The target was the MmcQ family protein from Kingella kingae.

Target sequence: MAGTTHRPTIWCIARIFVDKIPTYAVYRHSSNRKWFAIVMQIAGTQIGLDDVDNLAVVNVKLLPEWITQLSGQHGFAPAYHMNKKHWLSVRLDNTLPSSQIVDLLKTGFEQTR

Starting minibinder sequence: HPKSLAEESVEFESKQLKEAKENGASKEAKIELYEDVEDAVEIMRVFATEDEKPLLERLVKILEEAKKLVQ

Predicted structure:
Amino acid sequence: MAGTTHRPTIWCIARIFVDKIPTYAVYRHSSNRKWFAIVMQIAGTQIGLDDVDNLAVVNVKLLPEWITQLSGQHGFAPAYHMNKKHWLSVRLDNTLPSSQIVDLLKTGFEQTR
Amino acid sequence: HPKSLAEESVEFESKQLKEAKENGASKEAKIELYEDVEDAVEIMRVFATEDEKPLLERLVKILEEAKKLVQ
Repeated sequence: MAGTTHRPTIWCIARIFVDKIPTYAVYRHSSNRKWFAIVMQIAGTQIGLDDVDNLAVVNVKLLPEWITQLSGQHGFAPAYHMNKKHWLSVRLDNTLPSSQIVDLLKTGFEQTR
Repeated sequence: HPKSLAEESVEFESKQLKEAKENGASKEAKIELYEDVEDAVEIMRVFATEDEKPLLERLVKILEEAKKLVQ
């Protein structure tokens, strides 16, 4: 199943964790067309995890101050593939509670409005 | 038949670049455009199909032009 572009609403964001996590998904605002979240599957070594073969991550676009605060905390990694100044990788492998991930996606949505 | 992600991105970013050139965008707006096009290019490097590679090449050229506007 190919990835999809999702409308940026709170309901669409929450569906990531109700439905099966897609192989990939991109989330962008309908008004200003900015991207704020990208779900992808990566090899664990791509974010420095030698004991994980493959995992889902979401890259979230955030203000640099938030990236600084979250960097180094468990469940986060420097952005895979995207500009590390503006993006942060968040593990979707149950390292973080789903509610925390949803809240972070809401934050990324608000910070790119 | 809906447009692909790559087709939509080329169309949108081309329009944004054209408007920035014609309207004399501020330096801050030019930097924002460059960063937005950079995001589109990096997303398409991951998600563009083989048949869409010419569209990715067009996005890379838009990125190069946006970079010149910042300078």

All structures and binding outcomes here were computed, and none was measured.

The first variant, A40->F in the binder's second helix, was a far poorer predicted binder than the starting design. The alanine had only grazed target W35, and with phenylalanine no reliable binding arrangement emerged. There was probably too little room for a large ring.

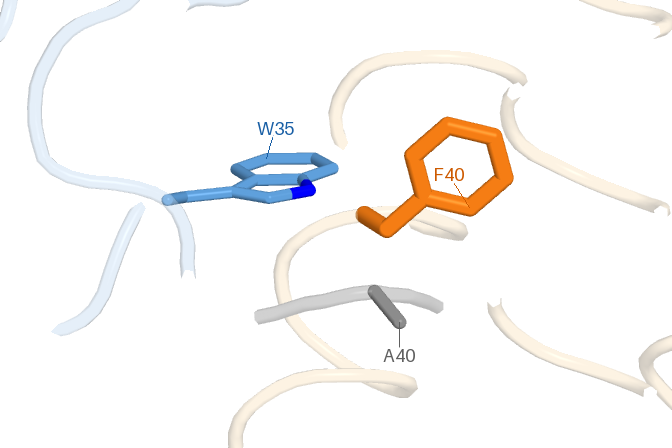
The A40->F mutation beside target W35, with the old side chain in gray, the new one in orange and the target in blue. These views use one predicted model apiece and draw its polar contacts as dashes; a bond that most other predictions lack is treated as absent in the text.

V46->N, further along that helix, was strongly disfavored by the calculation. Valine had rested against target H81, whereas the asparagine variant could not be placed on the target with confidence. A short polar amide may have been a poor substitute for nonpolar packing surface.

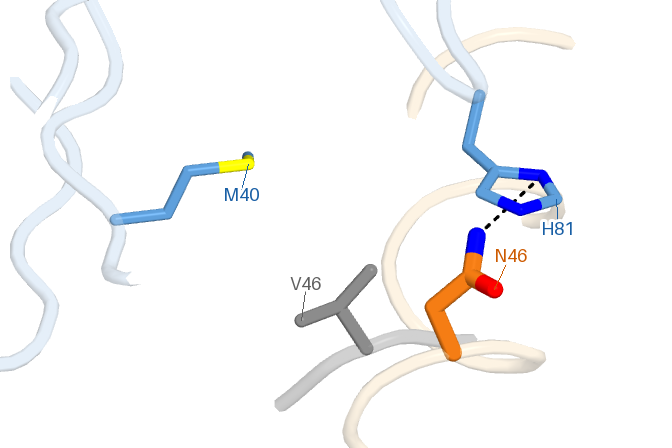
V46->N with target M40 and H81.

The second-helix mutation E32->W was predicted to be severely damaging. Glutamate had formed a salt bridge with target K34, which an uncharged indole cannot do. Losing that pairing was a plausible reason why the modelled complex became uncertain.

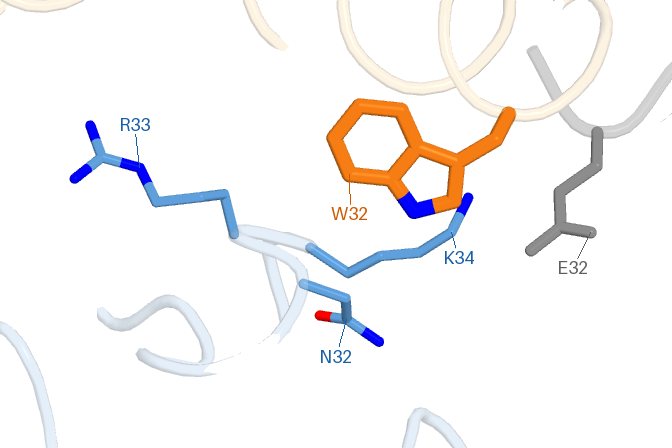
E32->W with target N32, R33 and K34.

In the first helix, F12->W gave a better predicted binder and replaced the starting design as the baseline. Phenylalanine had packed against target R33; tryptophan kept that contact and also reached target N32. Its larger ring system presumably covered more of this loop while still offering a flat face to the arginine.

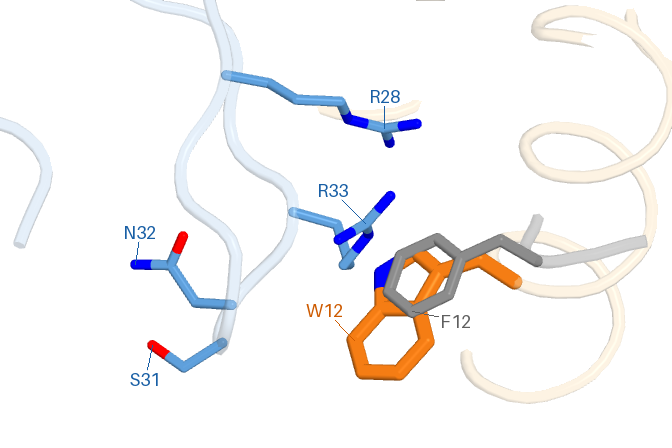
F12->W with target R28, S31, N32 and R33.

Next door, E13->Y was predicted to be tolerated, without benefit, and was not kept. Glutamate had made no consistent contact, and tyrosine merely brushed target R28, R33 and W35. The position seemed too peripheral for an added ring to matter.

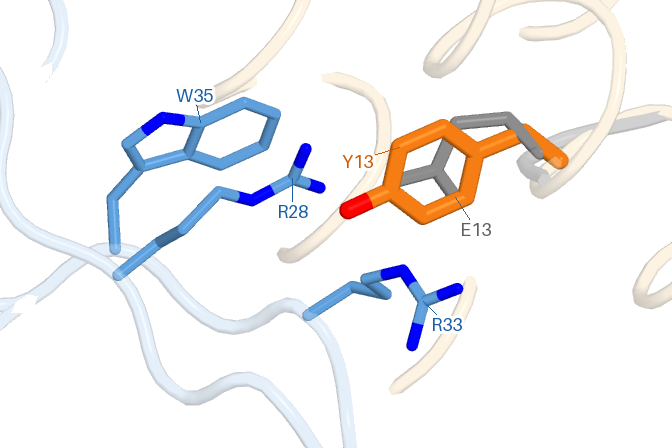
E13->Y with target R28, R33 and W35.

The W12->H variant was expected to be a much weaker binder than the baseline. Where tryptophan had lain against target N32 and R33, histidine only skimmed N32. Binder P2 and S9 gained packing against target Y24 and W35, respectively, but binder E35 stopped packing against target H86, and binder E42 lost its backbone hydrogen bond with target H81. The smaller, more polar ring apparently could not cover the loop.

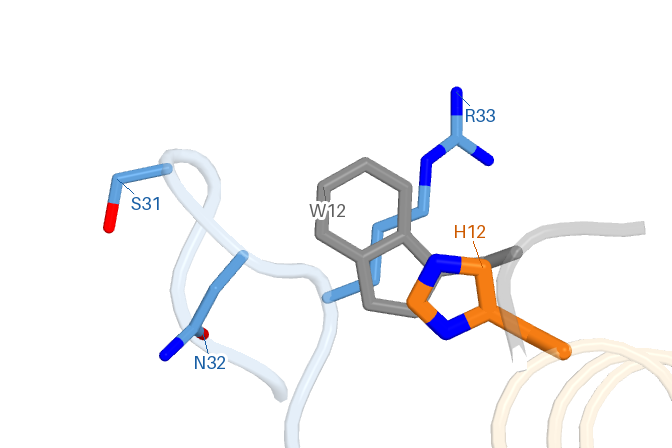
W12->H with target S31, N32 and R33.

The calculation neither favored nor disfavored E35->W in the second helix, so the baseline stood. Glutamate had both hydrogen-bonded to and packed against target H86. Tryptophan retained only the packing, while binder E8 gained a salt bridge with target R7. The hydrogen bond may have been dispensable, or its loss offset.

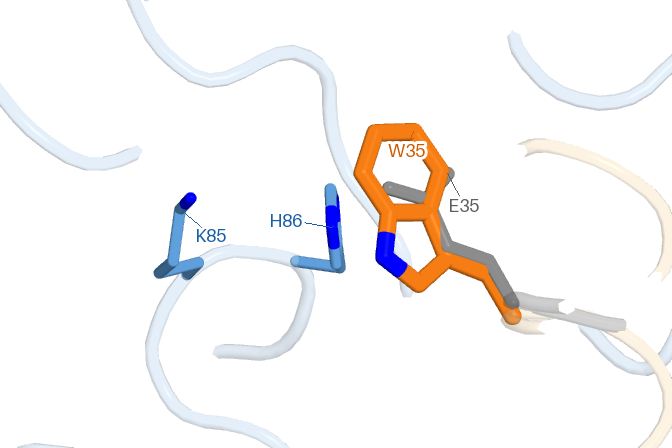
E35->W with target K85 and H86.

D39->F, in the middle of the second helix, produced a far poorer predicted binder. Aspartate had formed a salt bridge with target K61, hydrogen-bonded to target W87, and packed against that residue and target M82. With phenylalanine, no dependable complex was obtained. The ring could supply neither polar interaction and was probably too bulky as well.

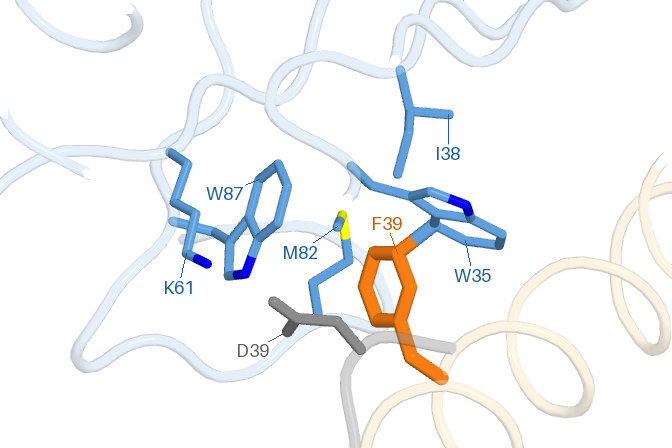
D39->F with target W35, I38, K61, M82 and W87.

W12->Q was predicted to be highly damaging. Glutamine exchanged the tryptophan's packing against target N32 and R33 for a hydrogen bond to the N32 backbone, and the binder shifted. Binder P2, L5 and S9 found new contacts, but the losses included the salt bridge from binder E32 to target K34 and the hydrogen bond from binder E35 to target H86. Like histidine, glutamine suggested that position 12 needed a broad aromatic surface.

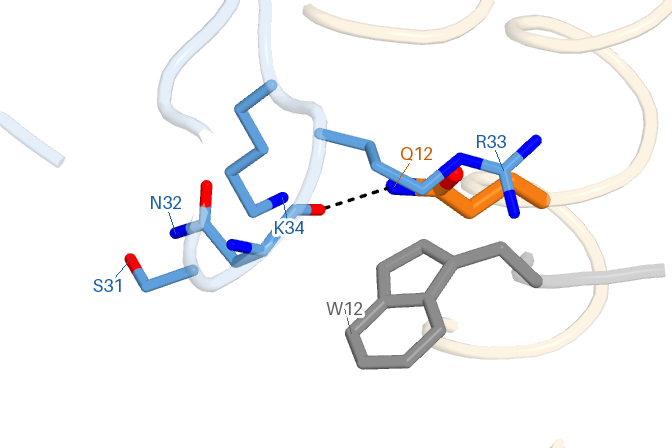
W12->Q with target S31, N32, R33 and K34.

With F47->L, late in the second helix, predicted binding was about unchanged, and the mutation was not adopted. Phenylalanine had packed against target strand residues Y24, V26 and I38. Leucine kept Y24 and V26, and binder V46 now also met target Y24. A smaller hydrophobic side chain appeared sufficient for this patch.

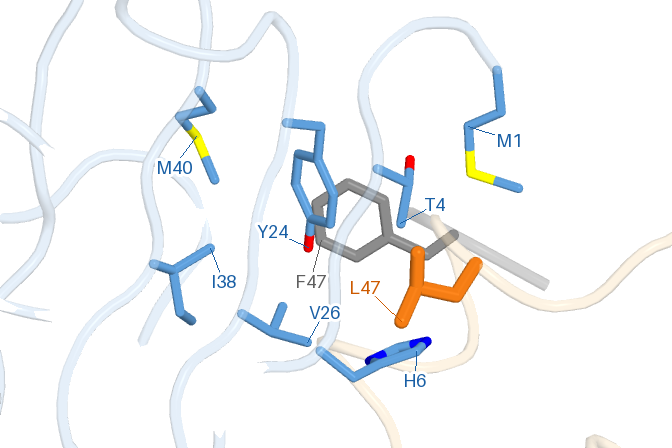
F47->L with nearby target residues including Y24, V26 and I38.

The calculation strongly disfavored E32->Y. Tyrosine packed against target K34 in place of the glutamate's salt bridge, and binder D36 lost its own bridge to that lysine. New packing of binder I43 against target V26, and of binder F47 against target A25, did not compensate. The lysine seemed to need acidic partners more than a neighboring ring.

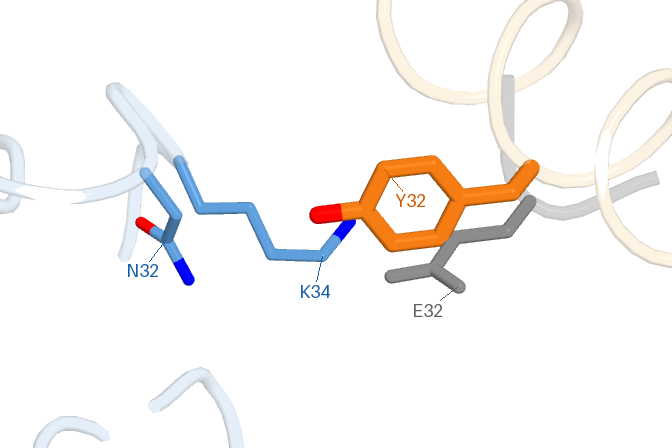
E32->Y with target N32 and K34.

D39->M was expected to give a much weaker binder. Methionine preserved the packing against target M82 and W87 and added target W35, but gave up the salt bridge to target K61 and the hydrogen bond to W87. The binder moved, gaining contacts through its L5 and A40 while its W12 left target N32 and its E35 left target H86. Hydrophobic contact alone apparently could not replace the carboxylate.

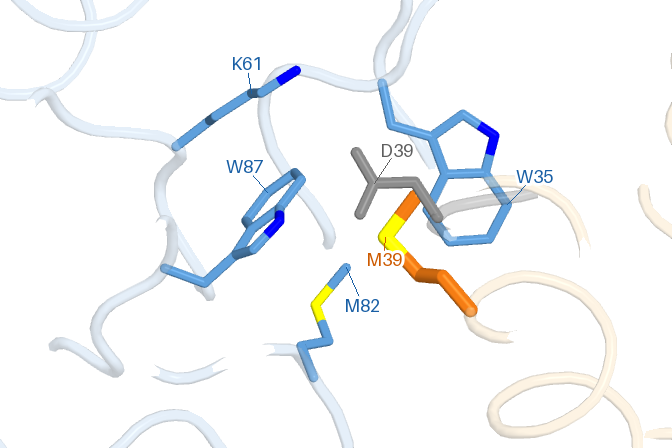
D39->M with target W35, K61, M82 and W87.

The D39->E variant was also a far poorer predicted binder. It kept the negative charge, yet yielded no trustworthy placement on the target. Taken with phenylalanine and methionine, this implied that engaging target K61 and W87 depended on aspartate's short reach as well as its charge.

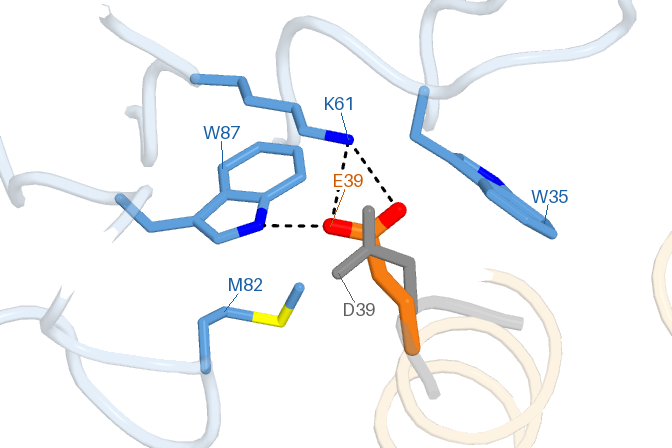
D39->E with target W35, K61, M82 and W87.

In the first helix, S9->D was predicted to be very damaging. Serine had made only glancing contact with target R28 and W35. Aspartate formed salt bridges with target R28 and R33 and packed against W35. However, binder E8 lost its bridge to R28, binder L5 its packing with W35, and binder W12 its packing with target N32. The new charge may have displaced interactions worth more than those it added.

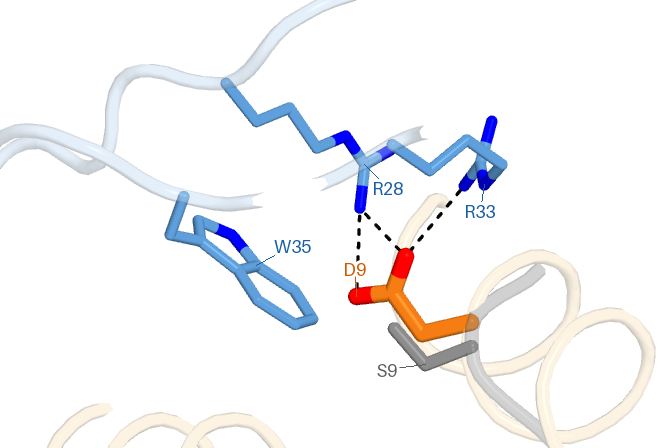
S9->D with target R28, R33 and W35.

E32->W, now made on the baseline carrying W12, was again heavily disfavored by the calculation. This time tryptophan could be seen resting against target K34, with the salt bridges from binder positions 32 and 36 both gone. The resemblance to the tyrosine variant supported the inference that a bulky ring here disrupted charge pairing around the lysine.

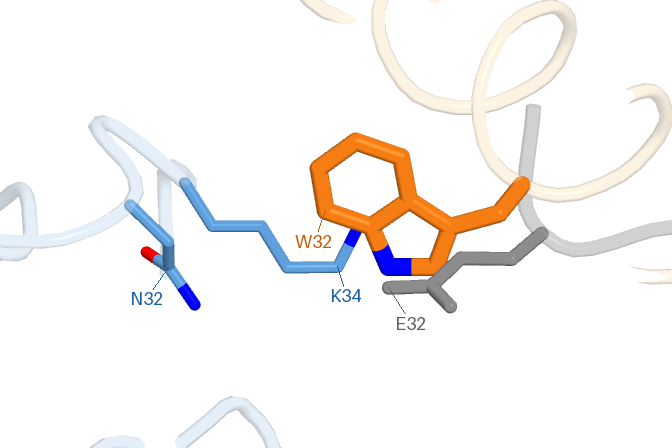
E32->W with target N32 and K34.

V46->Y was predicted to be advantageous and became the new baseline. Valine had packed only against target H81. Tyrosine kept that contact, extended to target H6, Y24 and M40, and hydrogen-bonded to the backbone of target Q41. Binder L5 also gained packing with target I10, and binder F47 with target P8. The long ring probably filled space that neither valine nor asparagine could span, carrying its hydroxyl to a polar partner.

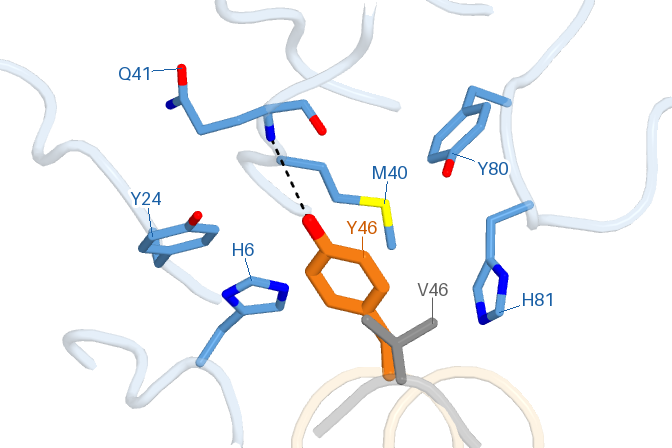
V46->Y with target H6, Y24, M40, Q41, Y80 and H81.

The best design overall was F12->W/V46->Y, a far better predicted binder than the start, with a confidently modelled interface.

Final sequence: HPKSLAEESVEWESKQLKEAKENGASKEAKIELYEDVEDAVEIMRYFATEDEKPLLERLVKILEEAKKLVQ

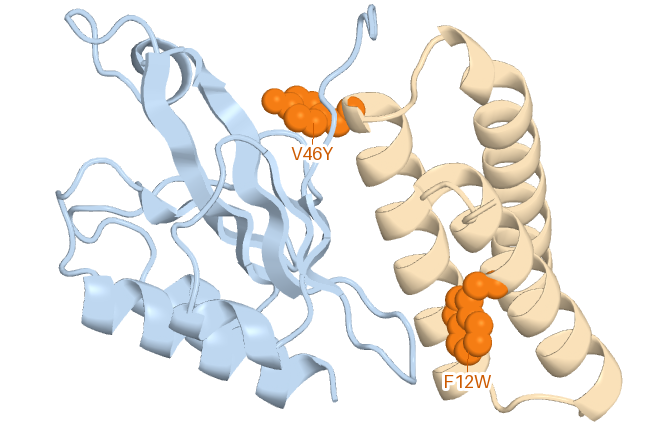
The whole final complex, with the target in pale blue, the binder in pale orange and the F12->W/V46->Y side chains as orange spheres.

Against this target, the predictions favored large aromatics at two binder positions: tryptophan at 12, over target N32 and R33, and tyrosine at 46, reaching from target H81 to H6, Y24, M40 and Q41. They also favored keeping aspartate at 39 for target K61 and W87, and glutamate at 32, which shared target K34 with binder D36. Position 47 accepted either phenylalanine or leucine against the hydrophobic strands, while rings at 13 and 35 brought no predicted gain. Binder L5 and I43 supplied further packing, and binder E8, E38 and E42 polar contacts, although none of these was mutated.

The predictions argued against bulky rings at binder positions 32, 39 and 40, smaller polar side chains at 12, asparagine at 46 and aspartate at 9. At position 39, they disfavored every replacement tried, even the chemically similar glutamate.